# Nanobody variants against a Flavobacteriales glutaredoxin family protein

Target, a glutaredoxin family protein from Flavobacteriales: MKPLIEKLLLEDATIHKVKYDKEWFYNLDDIAFYLKEDLSEVDFIHLPMLIFDEEEIVKCSTFEEIQRGRKEAK

Starting nanobody (VHH): EVQLVESGGGLVQPGGSLRLSCAASGFTLSYYIMSWVRQAPGKGLEWIGRIILSHSIRYNPSLESLVTISRDNSKNTLYLQMNSLRAEDTATYYCAREGVILQQDPLHVYMDVWGQGTTVTVSS

The two are predicted to dock like this:
Amino acid sequence: MKPLIEKLLLEDATIHKVKYDKEWFYNLDDIAFYLKEDLSEVDFIHLPMLIFDEEEIVKCSTFEEIQRGRKEAK
Amino acid sequence: EVQLVESGGGLVQPGGSLRLSCAASGFTLSYYIMSWVRQAPGKGLEWIGRIILSHSIRYNPSLESLVTISRDNSKNTLYLQMNSLRAEDTATYYCAREGVILQQDPLHVYMDVWGQGTTVTVSS
């Protein structure tokens, strides 16, 4: 399982993210691509993000929830 | 049609407990940030808390010791558990779905779907 470090996700411009209520939410499709993993067990919500200057409603989750869902997928 | 319906309100004695329910229809509750809000008679709206993800719940600090928010995704229902109730907790309680406006700094949160409310009266 590829180690995941939140600081690196925040610095990676290819991973779309938005800050809501003092927490970062990451586009799950971007994280799945970054990890080359199936993230179907990760708990998520829908939030708007700017992707190529267009607003899209995307599935997103927090770092902690992504890590939790990765462990439960085993 | 998108709808929220609260239930479980009523008369309760001081020190008592009550669990409110909020049934959602027309959308999947777990895909959205959900809040509880209350309004005491003659007062403004007071935010109680929100559930973002199963393990990500935020509370108004002044109410945190009195309330617990939960949801049951299989029933598409949000809950508010209230304990040690006081006369000042008398209010109409609403559940609401949060909307987010992108590209404002900070992000602007508003309530885009409201229930009609359920009334809690705390009295001897």

The site combined nonpolar and aromatic target residues, including V18, Y20, F25, F44, I45 and P48, with the acidic D21, E23, D43 and E65. The binder's CDR1 lay against target Y20 and F44 to H46, CDR2 faced those acids, and CDR3 covered V18, Y20 and P48 to L50.

All structures and outcomes here were computed, and none was measured in an experiment. Numbering is sequential along each chain and follows no antibody scheme. Each variant was built on, and compared with, the best design so far, called the incumbent.

## L53I

The bottom line on L53I was no predicted effect on binding. In CDR2, leucine had rested against target D43, F44 and E65. Isoleucine kept these and added I45 and S61, but target D43 lost its backbone hydrogen bond from binder S54 and its salt bridge with binder R71. Gains and losses may have cancelled, and leucine stayed.

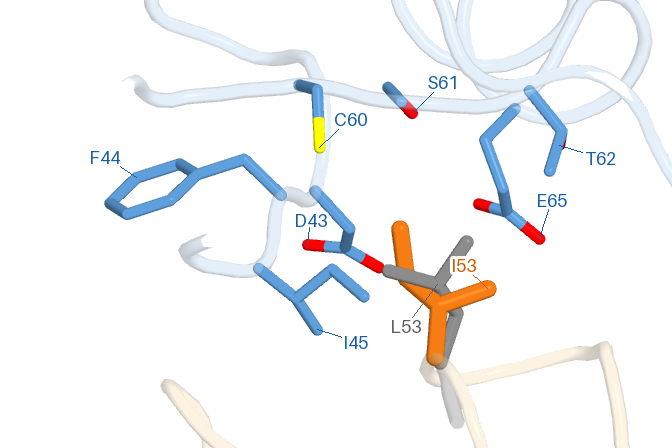
L53I, with the old side chain in gray, the new one in orange, and target residues including D43, F44, I45 and E65 in blue. Each close-up shows one of several predicted models, with close polar atoms joined by dashes; only those that persist from model to model count as bonds in the text.

## V100W

After V100W, the binder was predicted to bind as before. Valine in CDR3 touched target P48, and tryptophan reached L47 as well. The large ring apparently had room but brought no advantage, so the incumbent stood.

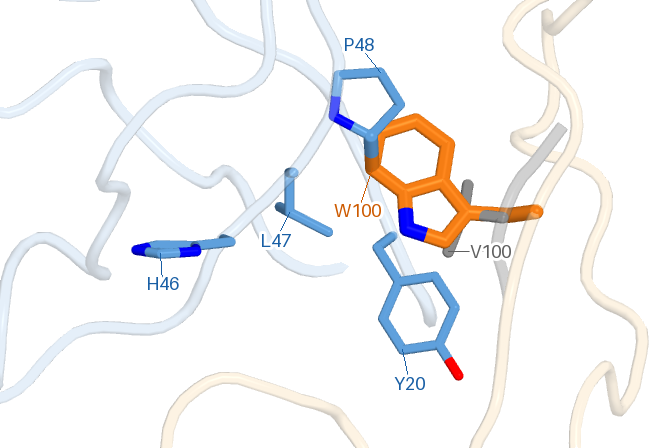
V100W beside target Y20, H46, L47 and P48.

## H55R

For H55R, the computed binding verdict was neutral. The CDR2 histidine had leaned on target R68 and hydrogen-bonded to it. Arginine stayed in contact but lost the bond and brought two positive charges together. Binder I52 gained target D21, while binder L53 lost E65. The contacts did not explain why the like charges were tolerated, and the change was dropped.

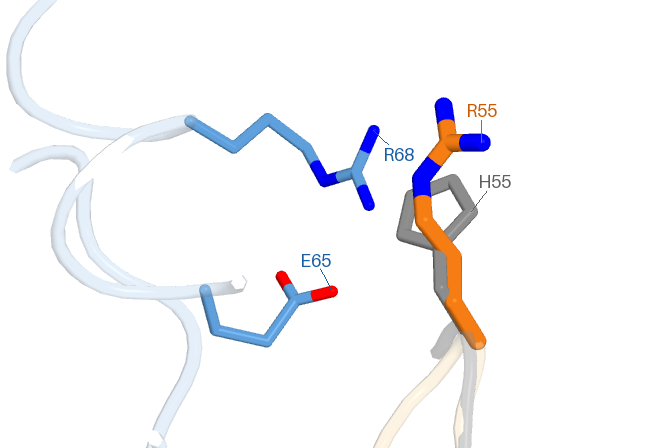
H55R with target E65 and R68.

## S56N

S56N was binding-neutral in the prediction. Serine and asparagine, both small and polar, each hydrogen-bonded from CDR2 to target E23. Target D43 lost its backbone hydrogen bond from binder S54 and its salt bridge with binder R71, at no evident net cost. The incumbent stood.

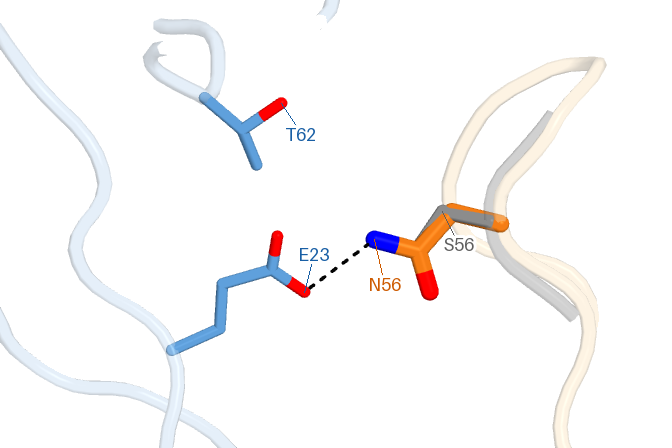
S56N near target E23 and T62.

## P106G

The bottom line on P106G was improved predicted binding. Neither residue at this CDR3 position made steady contact with the target, so contacts did not explain the gain. Proline restricts the backbone, and glycine may have let the loop settle more comfortably. This variant became the incumbent.

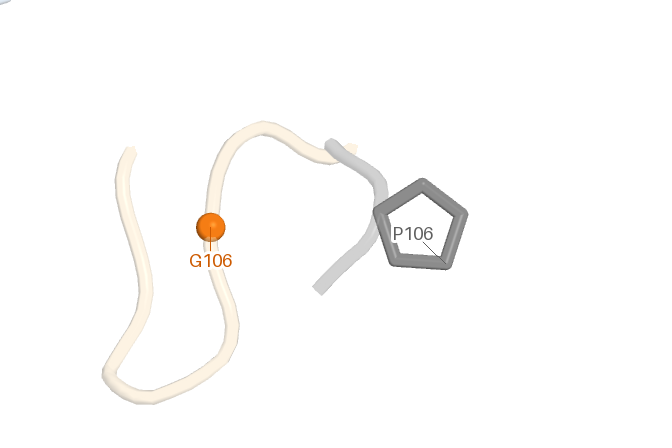
P106G, with the old binder laid onto the new pose and no target residue close enough to draw.

## L102W

After L102W, the binder was expected to bind more loosely. The CDR3 leucine had nestled against target P48, M49, L50 and E55. Tryptophan kept them all, reached V18 and hydrogen-bonded to the P48 backbone. Nothing in those contacts accounted for the loss, though the rigid ring may have fitted less easily. Leucine was retained.

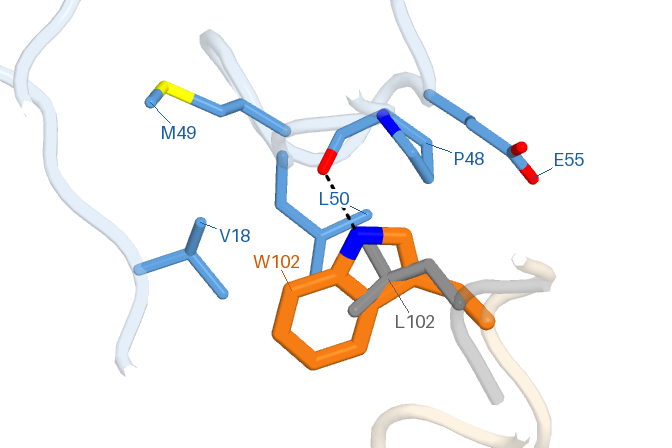
L102W against target V18, P48, M49, L50 and E55.

## Y31D

For Y31D, the predicted verdict was unfavorable. The CDR1 tyrosine had lain against target F44 and H46, with a backbone-to-backbone hydrogen bond to H46. Aspartate still touched H46 but lost both F44 and that bond. A short, charged side chain probably could not replace a ring on this aromatic surface, and tyrosine stayed.

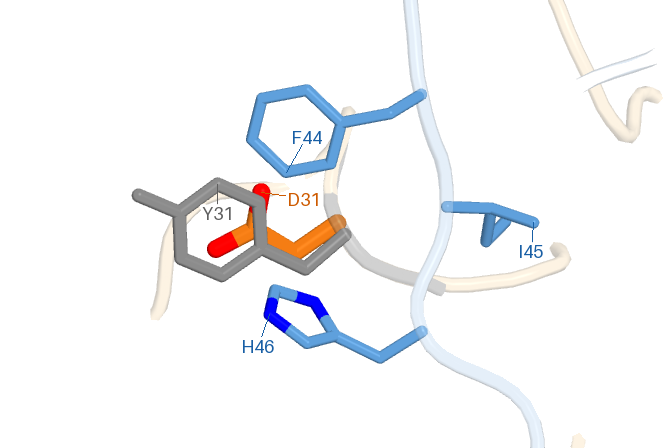
Y31D beside target F44, I45 and H46.

## I33E

I33E was modelled as binding-neutral. In CDR1, isoleucine had contacted target Y20 and I45, whereas glutamate gave up I45 and added a hydrogen bond to Y20. Binder I52, L53 and V100 picked up contacts, while L53 lost target I45 and binder S56 and E98 lost their hydrogen bonds. The exchanges seemed to balance, and the change was not kept.

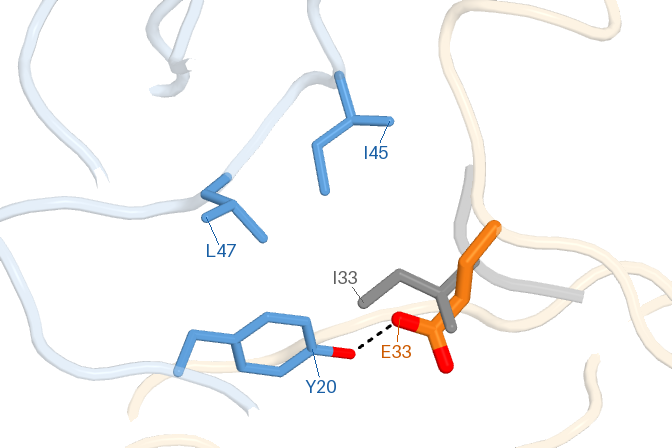
I33E with target Y20, I45 and L47.

## L53T

The bottom line on L53T was poorer predicted binding. In the incumbent, leucine spanned target D43, F44, I45, T62 and E65. Threonine reached only E65, to which it hydrogen-bonded. That bond and a new one from the binder's Y31 backbone to target H46 apparently did not repay the lost nonpolar contact. Leucine stayed.

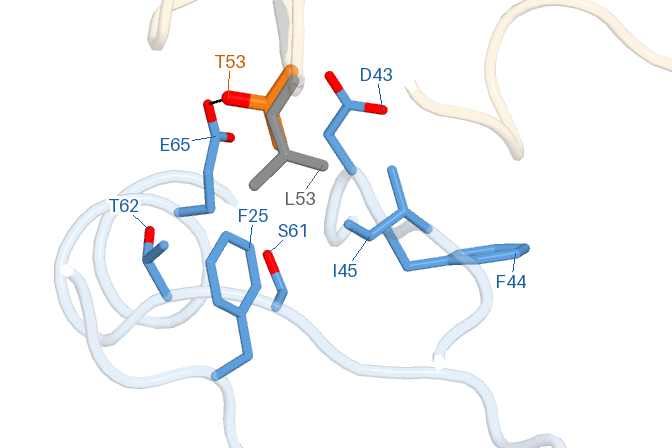
L53T among target residues including D43, F44, I45, T62 and E65.

## R50L

After R50L, the binder was predicted to bind far more tightly. The CDR2 arginine had formed a salt bridge with target D21, while leucine only grazed Y20. Binder L53 gained target F25, and binder E98 lost its hydrogen bond to Y20.

These contacts alone did not explain so large a gain. One possibility is that stripping water from arginine near the target's aromatic patch cost more than the salt bridge returned. The variant became the incumbent, carrying R50L and P106G.

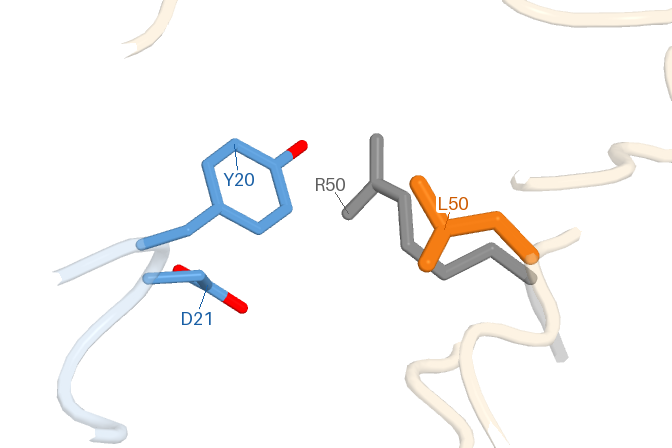
R50L next to target Y20 and D21.

## S54V

For S54V, the computed verdict was neutral. The CDR2 serine had bonded to target D43 through both backbone and side chain. Valine kept the backbone bond and simply rested against D43, while binder L53 gained target T62 and binder H55 gained E65. The hydroxyl thus looked dispensable, but the incumbent stood.

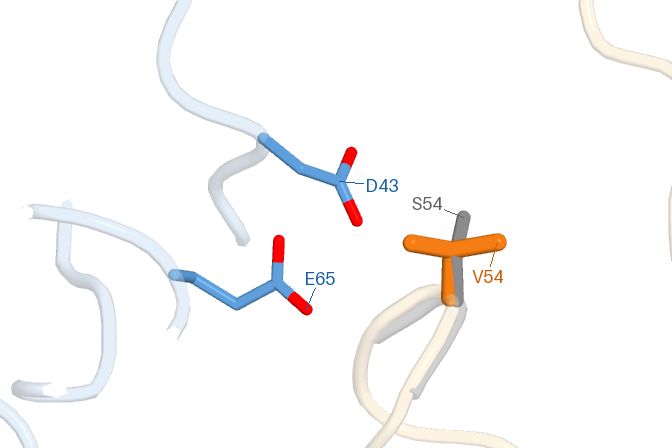
S54V with target D43 and E65.

## V109Q

V109Q was a predicted loss for binding. Valine in CDR3 had sat against target Y20, and glutamine hydrogen-bonded to it instead, as did binder E98. Binder L53 lost target F25, and binder S56 lost its bond to E23. Nonpolar cover for Y20 seemed worth more here than polar partners, and valine was retained.

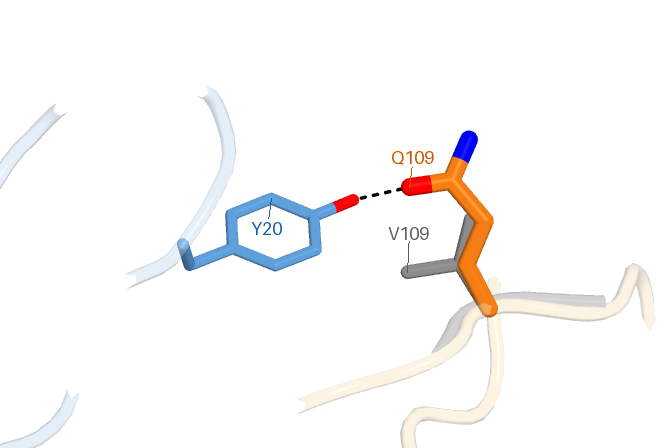
V109Q beside target Y20.

## I33E and L107I

The bottom line on I33E with L107I was poorer computed binding. Glutamate again traded target I45 for a hydrogen bond to Y20. Isoleucine in CDR3 kept leucine's contacts with target V18, Y20, L47 and P48. Elsewhere, binder I52, S56 and V100 lost their links to target Y20, E23 and L47, respectively. I33E had been neutral only on an earlier incumbent, so neither change could be blamed alone. Both were dropped.

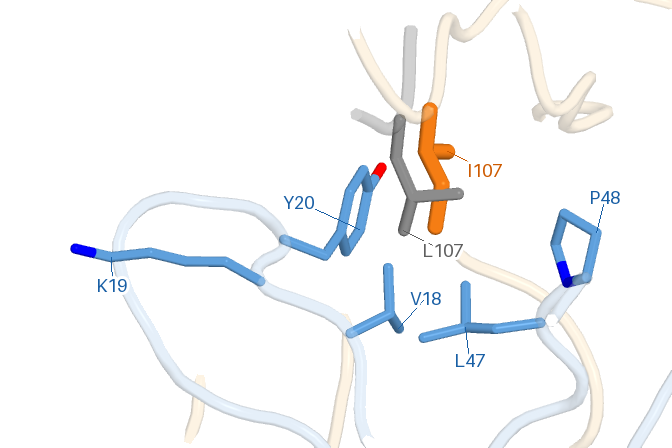
L107I with target V18, K19, Y20, L47 and P48.

## L53Y

After L53Y, the binder was expected to bind far more loosely. Tyrosine kept most of leucine's neighbours and hydrogen-bonded to the backbone of target T62, but lost I45. Binder S54 lost its hydrogen bonds to target D43, and binder I52 lost Y20. The bulky ring probably pushed this part of CDR2 out of position, and leucine stayed.

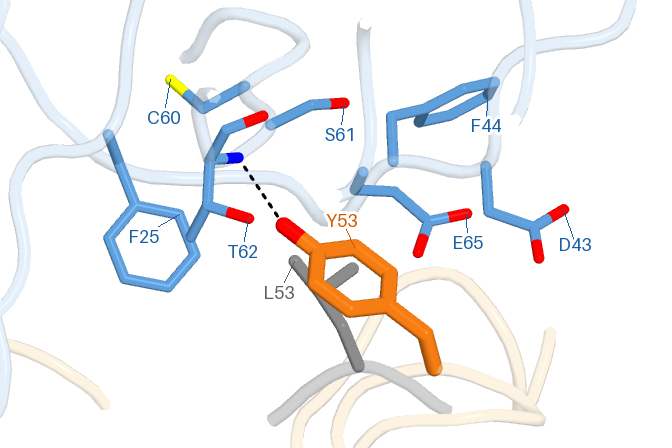
L53Y among target residues including F25, D43, F44, T62 and E65.

## S56N and L107V

For S56N with L107V, the predicted verdict was favorable. Asparagine preserved the hydrogen bond to target E23. Valine kept target V18, Y20 and P48, gave up L47, and formed a backbone-to-backbone hydrogen bond with K19. Binder L53 lost target F25 and I45, and binder H55 lost a bond to E65.

The shorter valine may have let CDR3 approach the target backbone. The earlier neutral result for S56N fitted that reading, but L107V was never tried alone, so the credit belonged to the pair. Both changes entered the incumbent.

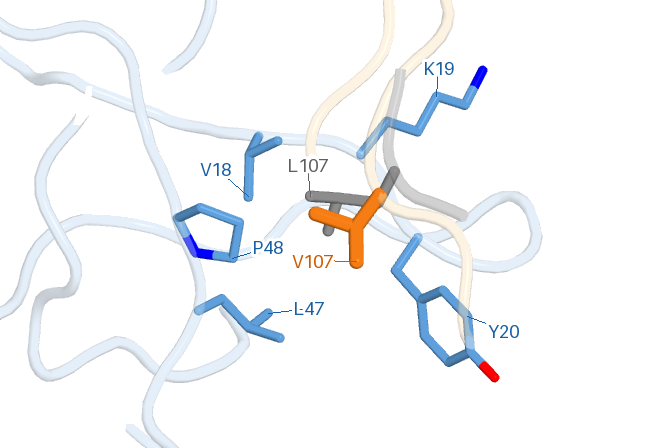
L107V against target V18, K19, Y20, L47 and P48.

## I33L and R58N

I33L with R58N was a large loss for predicted binding. Leucine touched target Y20 and I45 as isoleucine had, although binder I52 lost I45. In CDR2, arginine's salt bridges with target D21 and E23 gave way to a hydrogen bond from asparagine to D21. Losing a positive charge beside those acids was a plausible cause, but the changes were not separated. Neither was kept.

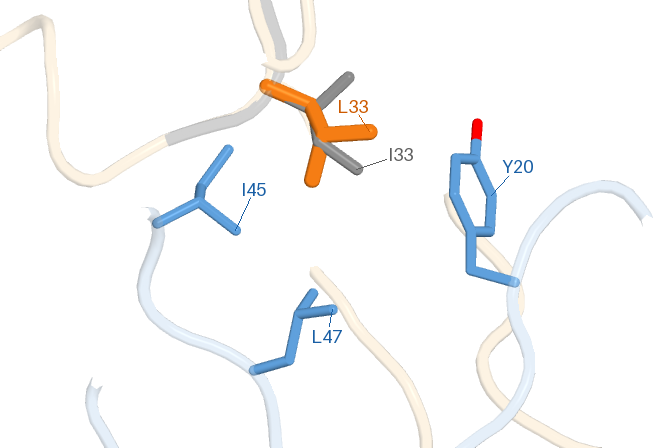
I33L near target Y20, I45 and L47.

## L53T and G106Y

The bottom line on L53T with G106Y was poorer modelled binding. Threonine kept target D43 and F44 and exchanged leucine's packing against E65 for a hydrogen bond. Tyrosine lay against target K19, where glycine had only brushed V18 and K19. Binder R58 and D105 gained hydrogen bonds to the target backbone. The loss matched that of L53T alone, leaving the effect of G106Y unresolved. The incumbent stood.

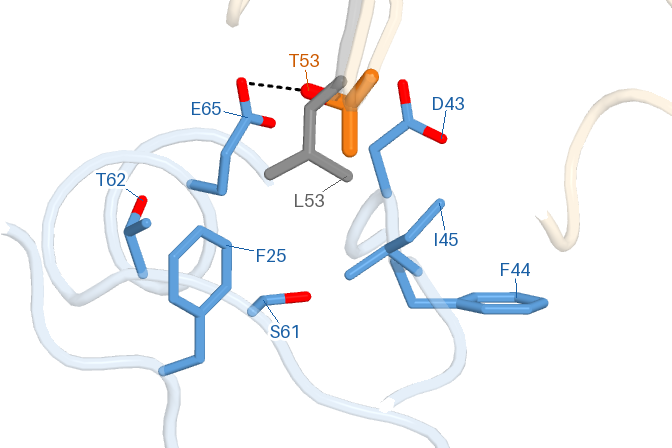
L53T with target residues including F25, D43, F44 and E65.

## V107N

After V107N, the binder was predicted to bind far more loosely. Valine had fitted against target V18, Y20 and P48 while its backbone bonded to K19. Asparagine lost that arrangement and only skimmed V18 and K19. New contacts from binder L53 and H55 did not compensate. A polar amide probably suited this nonpolar patch poorly, and valine stayed.

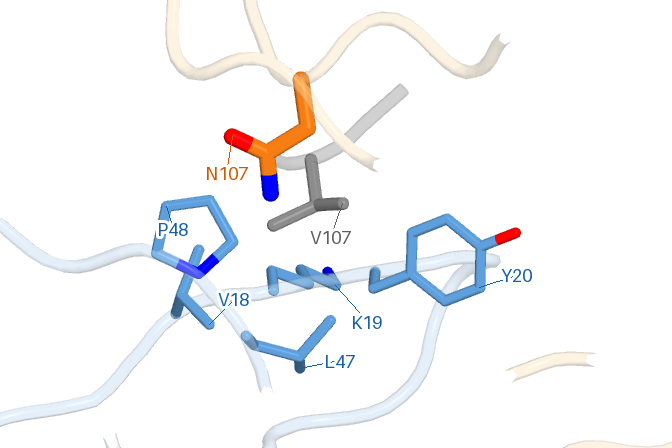
V107N beside target V18, K19, Y20, L47 and P48.

## The final design

The best design overall carried R50L, S56N, P106G and L107V. It was predicted to bind far better than the start, and its interface was modelled with confidence.

Final sequence: EVQLVESGGGLVQPGGSLRLSCAASGFTLSYYIMSWVRQAPGKGLEWIGLIILSHNIRYNPSLESLVTISRDNSKNTLYLQMNSLRAEDTATYYCAREGVILQQDGVHVYMDVWGQGTTVTVSS

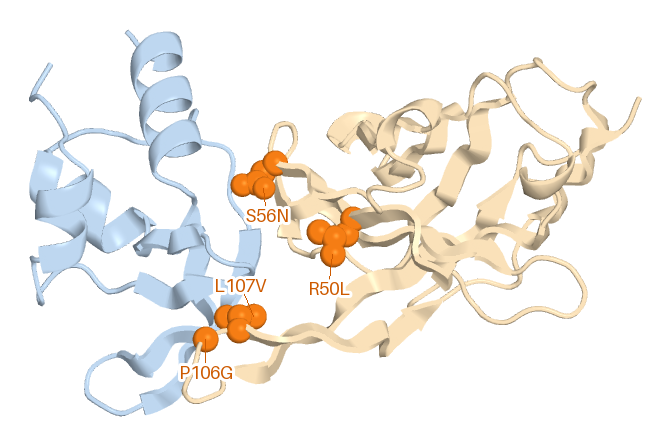
The whole final complex, with the target in pale blue, the binder in pale orange, and the side chains that differ from the start as orange spheres.

## What this target wants from a binder

The predictions favored compact nonpolar side chains over target V18, Y20 and P48, with valine at binder positions 107 and 109 and leucine at 102. Amides at 107 or 109 fared worse, and tryptophan was tolerated at 100 but not at 102. Backbone hydrogen bonds from binder Y31 to target H46 and from binder V107 to target K19 accompanied this packing, and tyrosine was preferred to aspartate at 31.

In CDR2, the predictions favored leucine or isoleucine at 53 over the smaller, polar threonine and especially over the bulky tyrosine. The value of charge depended on position. Leucine was much better than arginine at 50, whereas R58, paired with target D21 and E23, looked worth keeping, though it was only replaced alongside I33L. Binder positions 54 to 56 tolerated the changes tried, and glycine was preferred to proline at 106 in CDR3.

Overall, the predictions argued against trading well-fitted nonpolar contact for a side-chain hydrogen bond, and against adding bulk merely to touch more of the target.